Scientist: What is the target, and where does the binder sit?

Colleague: It is a dinitrogenase iron-molybdenum cofactor biosynthesis domain-containing protein from Methanomassiliicoccales. An antibody Fv is modelled against its loops and the adjoining helix and strand surfaces. Every structure and effect here is computed rather than measured, resting on how a prediction model rates the interface.

Scientist: The target sequence is: MEADKPRMTLDGYYHWISVNGERYEMDVIIHRDGSVTERFEELSIPYKYGFHIPLSEAELDFLKQEKPKKVIIGCGYKGMMDLTLGAKEFMKSFDYVAKTTQDAIQIINEGKEQDFVAIMHVKC

The starting design is: VH: EVQLQQSGVELVRAGSSVKMSCKASGYTFILYNMNWVKQRPGQGLEWIGYNNPANGVATYNEKFKGKTTLTVDKSSNTAYMQLRSLTSEDSAVYFCAREGYRLSNGALIYWGQGTTLTVSS VL: DIQMTQIPSSLSASLGDRVSISCRASQDIYEDLNWYQQKPDGTIKLLIYFADKLHSGVPSRFSGSGSGTDYSLTISNLEQEDIATYFCQQFDYDTITFGGGTKLEIK

A model of the two together, with the target as the first chain:
């Protein structure tokens, strides 16, 4: 029967990401069902250091509901988005990768895993 | 409405220290870095540094290390800047400025009215 | 440290004119450049962030552009209230640096 499903097609450059042709100029979540919403980065503001808002455990609770096989984290085109210690602890329950956003785009485009959530930082 | 209210004009003699304040209202104080900026008469803007009110840690422009101390008092939503060993080069208007939410590319969205410091010999 | 060169240092123009102010960085700053207006009374406001994004409440006659090392602020249809000094400002993930400023006067 159907062996391959259409892969998501992503593209991006500093300050934006395109998901299946739709452009986003802010950080996004690509949900397990393929829908795209804005990252709730404001929940991580209390963890800010310097000018950098990390990905904190406060943003991750939705993963308990979605239960994806893999989580893909794009840490910015310069790789400067850190995970807080609490986020790293939270993510131990998941199979995840944290890469630059360019590398995360490449992983998604290769399509080896279709059951995923992605959190994509589009700045530095 | 976000407001940053700075302390009044300071006239101080060379060699002494001064501490000026920036009282914040209209937002959750600990969520945003408070920056400080110097402007000498007829000149441009110089970034001094910021304080993260969530943990009290300050970061300084290298030029101002040793000259300034940035602190916060969370209970009064107030940021402070202390200048030490004052000289005439310290005579300036000093602004506090809060970073922007979602604009965290170093944009300074809310500014205080400035505190004028005059250092006399 | 990144150096910012802002040109011109002063500018005189007529009401209704279109003017542009240039800001050049010593290296690529990846559009992390903001523009500020300082009125004669000393008050400072953010105009433009991330090179070309208009801050809320700023009149649309202000616009920003640029990439790499070269950026500009354009003011169309100058009004009396635009008398001010304009500053660009860069962000290099660690520090903030301002341009030298451009004082705008109306003839």
């Amino acid at each position: 029967m159907e062996a391959d499903k259409p892969r998501m097609t992503l593209d991006g450059y500093y300050h934006w990401i395109s998901v299946n042709g739709e452009r986003y100029e802010m950080d996004v979540i690509i949900h397990r069902d393929g829908s795209v919403t804005e990252r709730f980065e404001e929940l991580s503001i209390p963890y800010k250091y310097g000018f950098h808002i990390p990905l904190s455990e406060a943003e991750l609770d939705f993963l308990k509901q979605e239960k994806p096989k893999k989580v893909i984290i794009g840490c910015g085109y310069k790789g400067m988005m850190d995970l807080t210690l609490g986020a790293k602890e939270f993510m131990k329950s998941f199979d995840y990768v944290a890469k630059t956003t360019q590398d995360a785009i490449q992983i998604i485009n290769e399509g080896k895993e279709q059951d995923f959530v992605a959190i994509m930082h589009v700045k530095c | 409405e976000v407001q940053l209210q700075q302390s009044g004009v300071e006239l101080v003699r060379a060699g002494s220290s001064v501490k000026m304040s920036c009282k914040a209202s209209g937002y959750t104080f600990i969520l945003y870095n408070m920056n400080w900026v110097k402007q000498r008469p007829g000149q441009g803007l110089e970034w001094i540094g910021y304080n993260n009110p969530a943990n009290g840690v300050a970061t300084y422009n290298e030029k101002f290390k040793g000259k300034t101390t940035l602190t916060v008092d969370k209970s009064s939503n107030t940021a402070y800047m202390q200048l030490r060993s004052l000289t005439s080069e310290d005579s300036a208007v000093y602004f506090c400025a809060r970073e922007g939410y979602r604009l965290s590319n170093g944009a300074l969205i809310y500014w205080g009215q400035g505190t004028t410091l005059t250092v006399s010999s | 440290d990144i150096q910012m060169t802002q040109i011109p240092s002063s500018l005189s123009a007529s009401l209704g004119d279109r003017v542009s102010i240039s800001c050049r960085a010593s290296q690529d700053i990846y559009e992390d450049l903001n523009w500020y207006q300082q009125k004669p009374d000393g008050t400072i406001k953010l105009l433009i962030y991330f090179a070309d994004k208009l801050h809320s409440g700023v009149p649309s006659r202000f616009s920003g552009s640029g990439s790499g090392t070269d950026y500009s602020l354009t003011i169309s249809n100058l009004e009396q209230e635009d008398i001010a000094t304009y500053f660009c400002q860069q962000f290099d993930y660690d520090t903030i640096t301002f341009g030298g400023g451009t004082k705008l006067e109306i003839k």

Colleague: Numbering runs sequentially along each chain. Binder residues carry VH or VL, and the rest belong to the target.

Scientist: What's the binding outcome of VH N to D at positions 35 and 52, with VL Y to A at position 93?

Colleague: A predicted reduction. VH N35 only grazes F51, but VH N52 hydrogen-bonds to the K48 backbone, and VL Y93 bonds to Y14 and H52 while lying against K78, M80 and C124. Losing that ring may matter, though the variant has no reliable pose and the edits can't be separated.

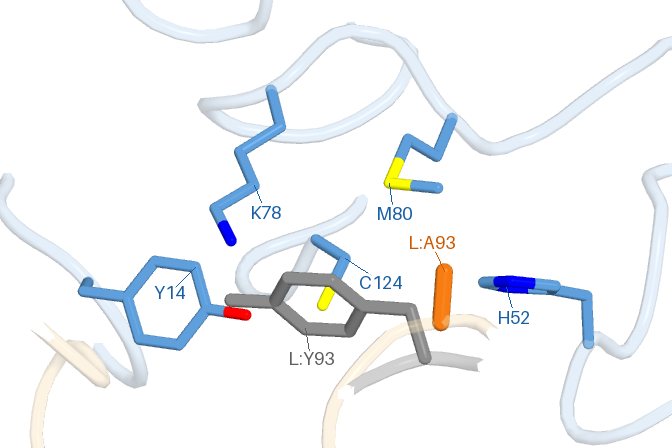
VL Y to A at position 93, with the old side chain gray, the new one orange, and target Y14, H52, K78, M80 and C124 blue. Dashes in these pictures mark polar contacts in a single prediction; the discussion ignores those that don't recur across predictions.

Scientist: I'm worried VH R to N at position 102 might wreck binding. Should I be?

Colleague: Binding is predicted to worsen, yes. The arginine forms salt bridges with E38 and E42. The new placement is uncertain, but a short, neutral asparagine cannot supply that charge pairing.

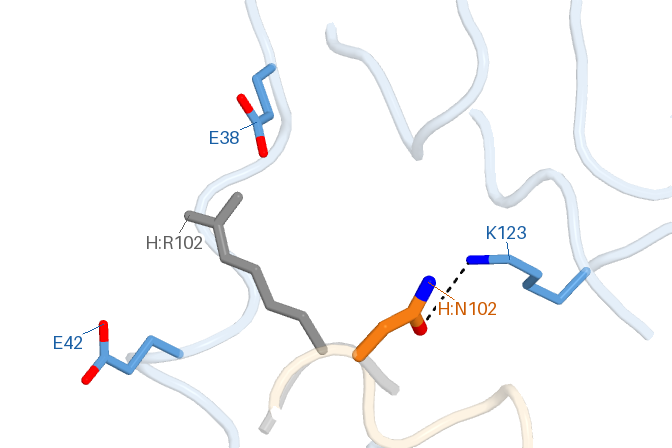
VH R to N at position 102, with target E38, E42 and K123.

Scientist: How does VL F to Y at position 50, with VL I to P at position 96, fare against the best design so far?

Colleague: It is predicted to fare worse. VL F50 rests on H15 and VL I96 on F51. Without a dependable model of the variant, I can't tell whether the added hydroxyl or proline's backbone constraint is responsible.

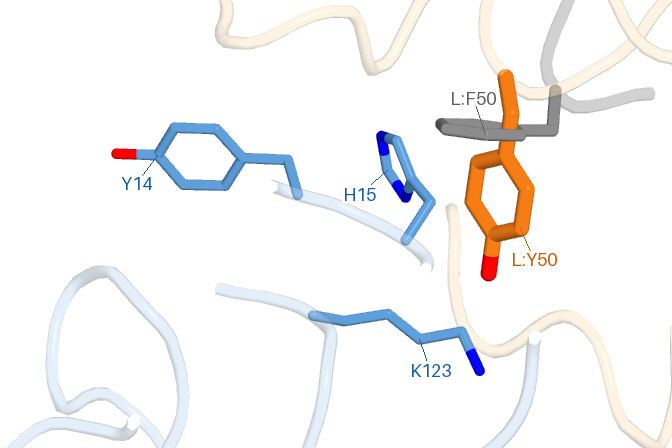
VL F to Y at position 50, with target Y14, H15 and K123.

Scientist: What comes of VH N to Q at position 33, VH S to D at position 104 and VL K to R at position 53?

Colleague: No meaningful shift in predicted binding, so the starting design stays. VH Q33 trades contact with K48 for a hydrogen bond to the G50 backbone, VH D104 just brushes K123, and VL R53 keeps lysine's salt bridge to E25.

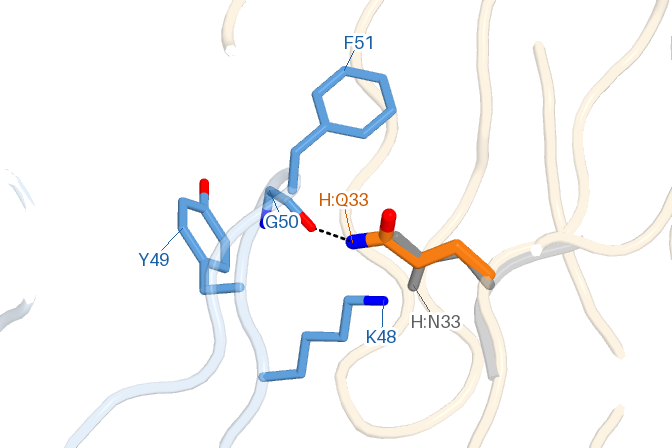
VH N to Q at position 33, with target K48, Y49, G50 and F51.

Scientist: Should I worry about VL F to N at position 50 together with VL K to R at position 53?

Colleague: No, predicted binding improves greatly, and both edits carry forward. VL N50 still touches H15. VL R53 keeps the E25 bridge, lies against that glutamate and adds a hydrogen bond to the H15 backbone, despite positive R23 nearby. The VL Y30 backbone also bonds to H15, while VH R102 loses its E42 bridge. Perhaps the smaller, polar asparagine lets these loops settle around H15.

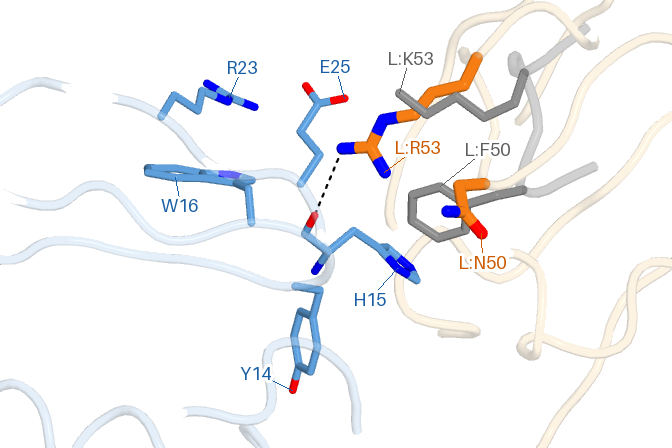
VL F to N at position 50 and K to R at position 53, with target H15, R23 and E25.

Scientist: How does VL Y to K at position 93, plus VL I to L at position 96, compare with that design?

Colleague: It fares far worse in the prediction, with no trustworthy pose. VL Y93 sits against H52, M80 and C124, whereas VL I96 has no steady contact in the best design so far. I suspect the exchange of a broad ring for a flexible charge, but neither edit is isolated.

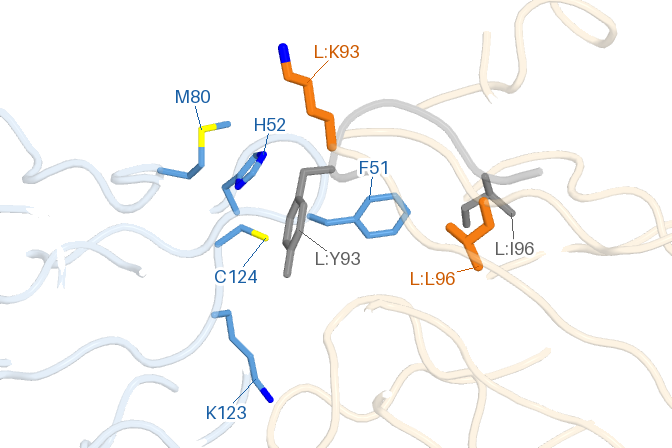
VL Y to K at position 93 and I to L at position 96, with target F51, H52, M80 and C124.

Scientist: What's the outcome of VL N to F at position 50 alone?

Colleague: A large predicted reduction. Both side chains touch H15, but with phenylalanine, VL Y30 loses its backbone bond to H15 and VL R53 its packing against E25. Contacts regained at Y14 and K48 apparently don't compensate. Since VL R53 stays, this trial shows that the asparagine itself matters.

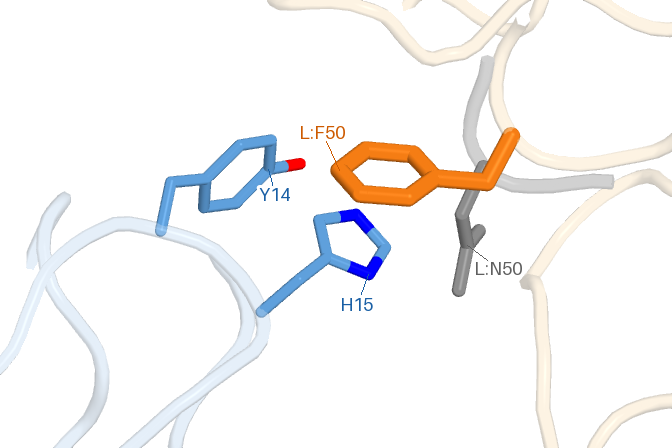
VL N to F at position 50, with target Y14 and H15.

Scientist: Might binding suffer from VH N to Q at position 52, VH S to K at position 104 and VL Y to H at position 30?

Colleague: Yes, it is predicted to worsen sharply. VH N52 skims K48, VH S104 skims F51 and K123, and VL Y30 leans on Y14 and K78. Repulsion between the new lysine and K123 could hurt, as could the smaller ring, but the variant can't be placed confidently.

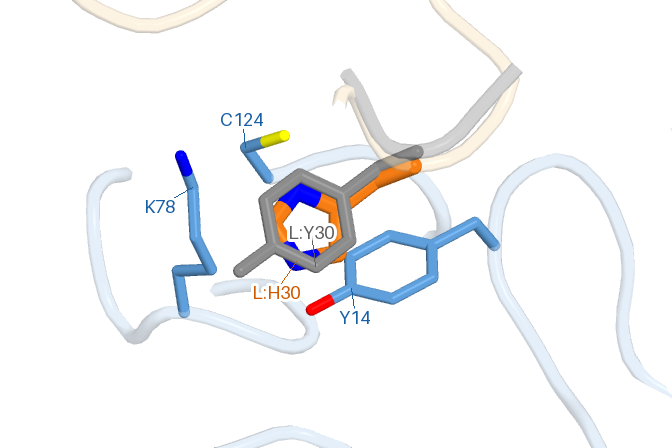
VL Y to H at position 30, with target Y14, K78 and C124.

Scientist: How does VH R to K at position 102 fare alongside VL Y to Q at position 30?

Colleague: About equally in the prediction, so neither is kept. VH K102 bridges to E38 and E42, where the arginine currently reaches only E38. VL Q30 still touches Y14 and hydrogen-bonds to K78, but lacks the backbone bond to H15. Given the earlier asparagine result, positive charge seems the key at VH position 102.

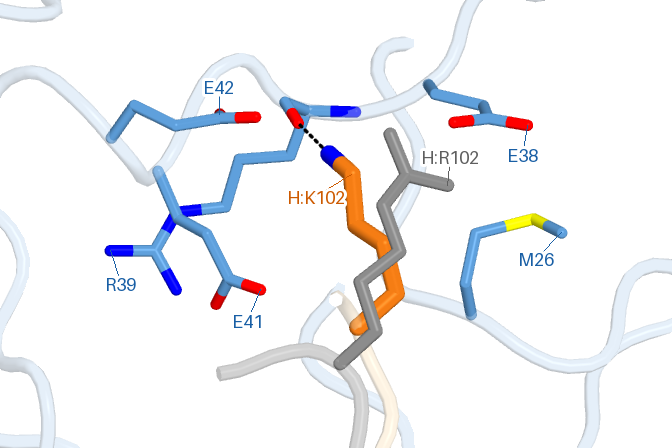
VH R to K at position 102, with target M26, E38, E41 and E42.

Scientist: What happens with VH Y to W at position 32 and VH N to H at position 35?

Colleague: Predicted binding drops steeply. VH W32 loses tyrosine's faint touch on K48. VH H35 newly reaches F51, but VH Y50 loses its contact there, and VH N33 its hydrogen bond to K48. The larger residues may displace useful neighbours.

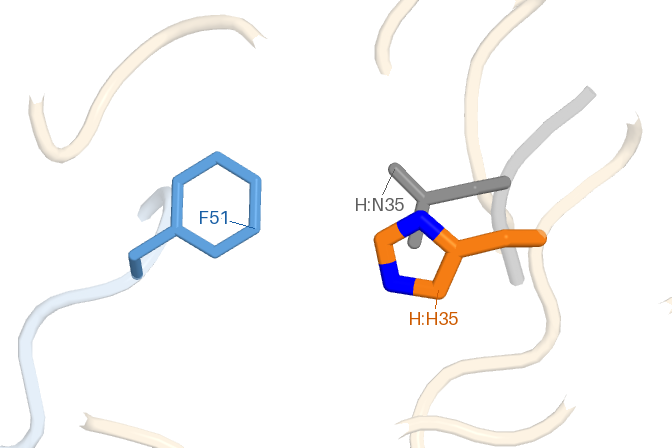
VH N to H at position 35, with target F51.

Scientist: Should I be concerned about VL R to S at position 53, Y to K at position 93 and I to L at position 96?

Colleague: Yes, binding is expected to be much weaker, and no clear pose emerges. The last two edits already fare badly together, removing the ring beside H52, M80 and C124. Serine also can't form the E25 salt bridge, though its share is unknown.

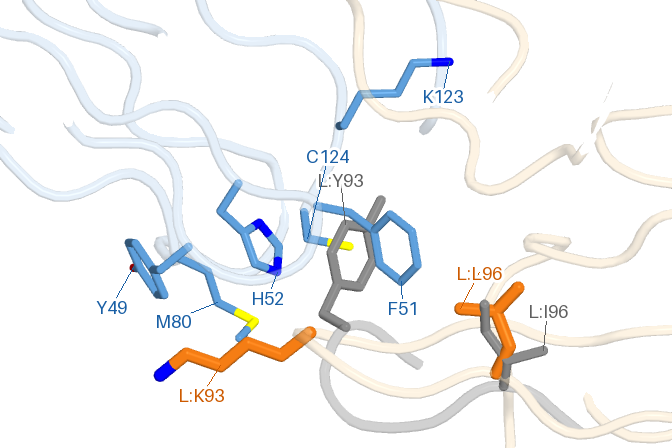
VL Y to K at position 93 and I to L at position 96, with target Y49, F51, H52, M80 and C124.

Scientist: How do VH L to P at position 31, VH S to T at position 104 and VL D to E at position 94 fare together?

Colleague: Better, by prediction, and all three carry forward. Their own contacts don't explain it: VH P31 meets I45 as leucine does, VH T104 loses faint contacts, and VL E94 still only grazes F51. The benefit may be indirect, since VH L103 now touches M26, VL Y30 hydrogen-bonds to K78, and VL N50 to K123.

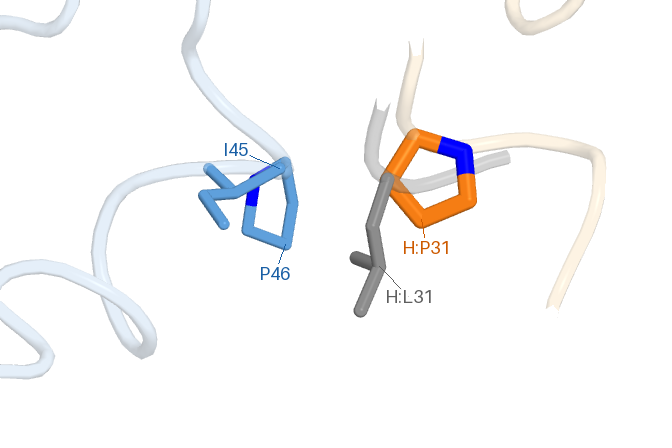
VH L to P at position 31, with target I45 and P46.

Scientist: What's the binding outcome of VH L to F at position 103?

Colleague: A large computed reduction. The leucine nestles against M26. A bulkier, rigid ring may not fit there, although the pose is too uncertain to show a clash.

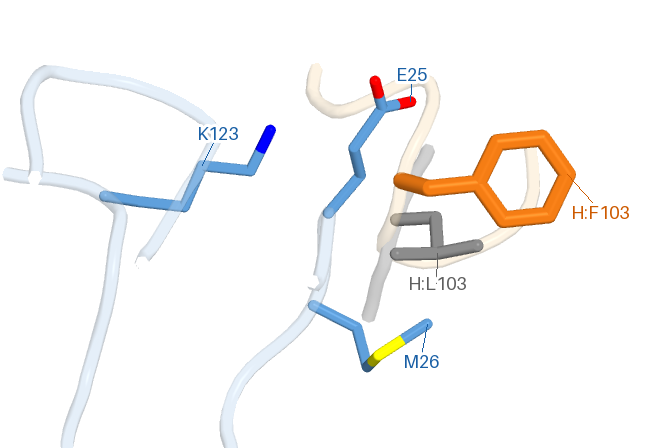
VH L to F at position 103, with target E25, M26 and K123.

Scientist: Is there a risk in VH N to L at position 33, VH Y to R at position 101 and VL F to S at position 91?

Colleague: Yes, predicted binding weakens. VH L33 touches K48 but gives up hydrogen bonds to K48 and G50. VH R101 exchanges contact with I45 for an E42 salt bridge, and VL S91 loses a light touch on F51. The pose shifts, gaining bonds to the target backbone but breaking the bridge from VH E99 to K48 and the contact of VH L103 with M26. The losses seem to outweigh the gains.

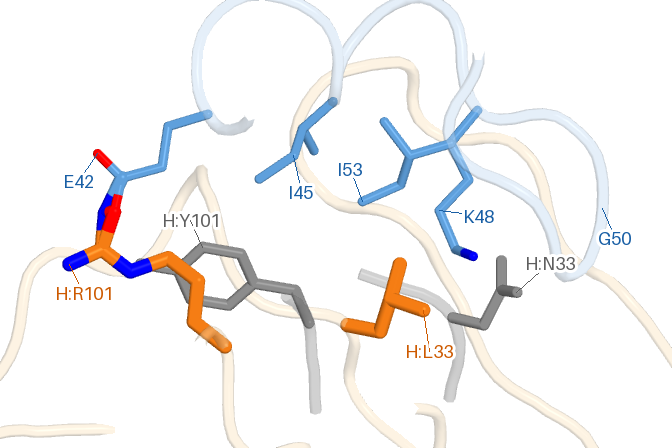
VH Y to R at position 101 and N to L at position 33, with target E42, I45, K48 and G50.

Scientist: How does VL R to N at position 53 compare with the best design so far?

Colleague: It is predicted to fare worse. Arginine pairs with E25 and bonds to the H15 backbone, while asparagine hardly reaches E25. VL N50 also loses its K123 bond. Reach and charge appear worth the proximity to R23.

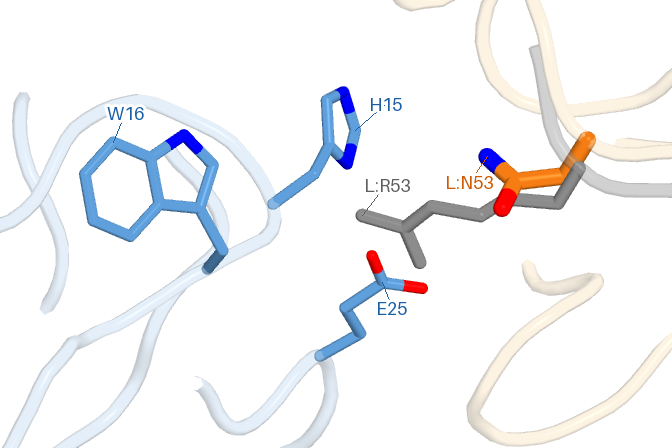
VL R to N at position 53, with target H15, W16 and E25.

Scientist: What results from VL Y to D at position 30?

Colleague: A reduction in predicted binding. Tyrosine spans Y14, K78 and C124. Aspartate keeps Y14 and forms a salt bridge with K78, but covers less surface, and the bonds from VL E31 and VL R53 to H15 disappear. A new charge pair apparently can't repay that.

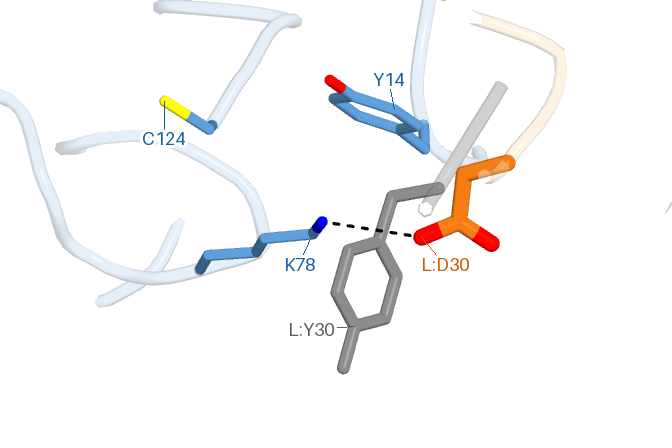
VL Y to D at position 30, with target Y14, K78 and C124.

Scientist: I'm worried VL D to E at position 32 might harm binding. Should I be?

Colleague: No, it is predicted to enhance it, and the edit is kept. Aspartate hydrogen-bonds to H15, whereas glutamate forms a salt bridge with K123 and rests against C124, probably thanks to its extra methylene. VH L103 moves from M26 onto H15, E25 and K123, while VL Y30 gives up its hydrogen bonds to H15 and K78.

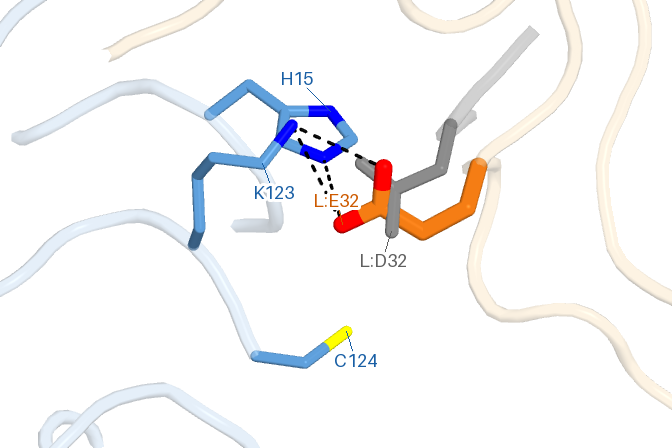
VL D to E at position 32, with target H15, K123 and C124.

Scientist: Which design is best overall?

Colleague: That one, with a confidently modelled interface and far better predicted binding than the start. It carries VH P31 and T104, and VL E32, N50, R53 and E94.

Its sequence is: VH: EVQLQQSGVELVRAGSSVKMSCKASGYTFIPYNMNWVKQRPGQGLEWIGYNNPANGVATYNEKFKGKTTLTVDKSSNTAYMQLRSLTSEDSAVYFCAREGYRLTNGALIYWGQGTTLTVSS VL: DIQMTQIPSSLSASLGDRVSISCRASQDIYEELNWYQQKPDGTIKLLIYNADRLHSGVPSRFSGSGSGTDYSLTISNLEQEDIATYFCQQFDYETITFGGGTKLEIK

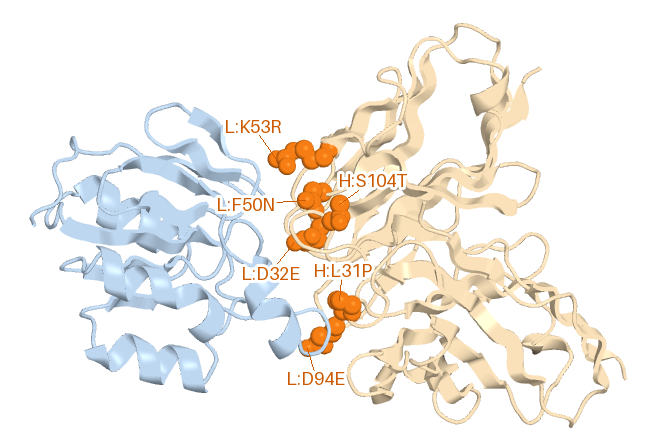
The final complex, with the target pale blue, the binder pale orange and side chains that differ from the start as orange spheres.

Scientist: So what does this target want from a binder?

Colleague: The predictions favor complementary charges with enough reach: a positive side chain at VH position 102 for E38 and E42, VL R53 for E25, and VL E32 for K123. Beside H15, they strongly prefer small, polar VL N50 to phenylalanine.

They also favor keeping the packing residues: VH L103, VL Y93 against H52, M80 and C124, and VL Y30 against Y14 and K78, where glutamine is tolerated in one combination. VH N33 and VH E99 hold K48, while VH Y50, VL F91 and VL I96 surround F51. Support for those five and VL Y93 comes only from contacts or combined edits.

The predictions argue against replacing the long positive side chains with short neutral ones, putting phenylalanine at VH position 103, or accepting a new salt bridge at the cost of the packing and hydrogen bonds around it.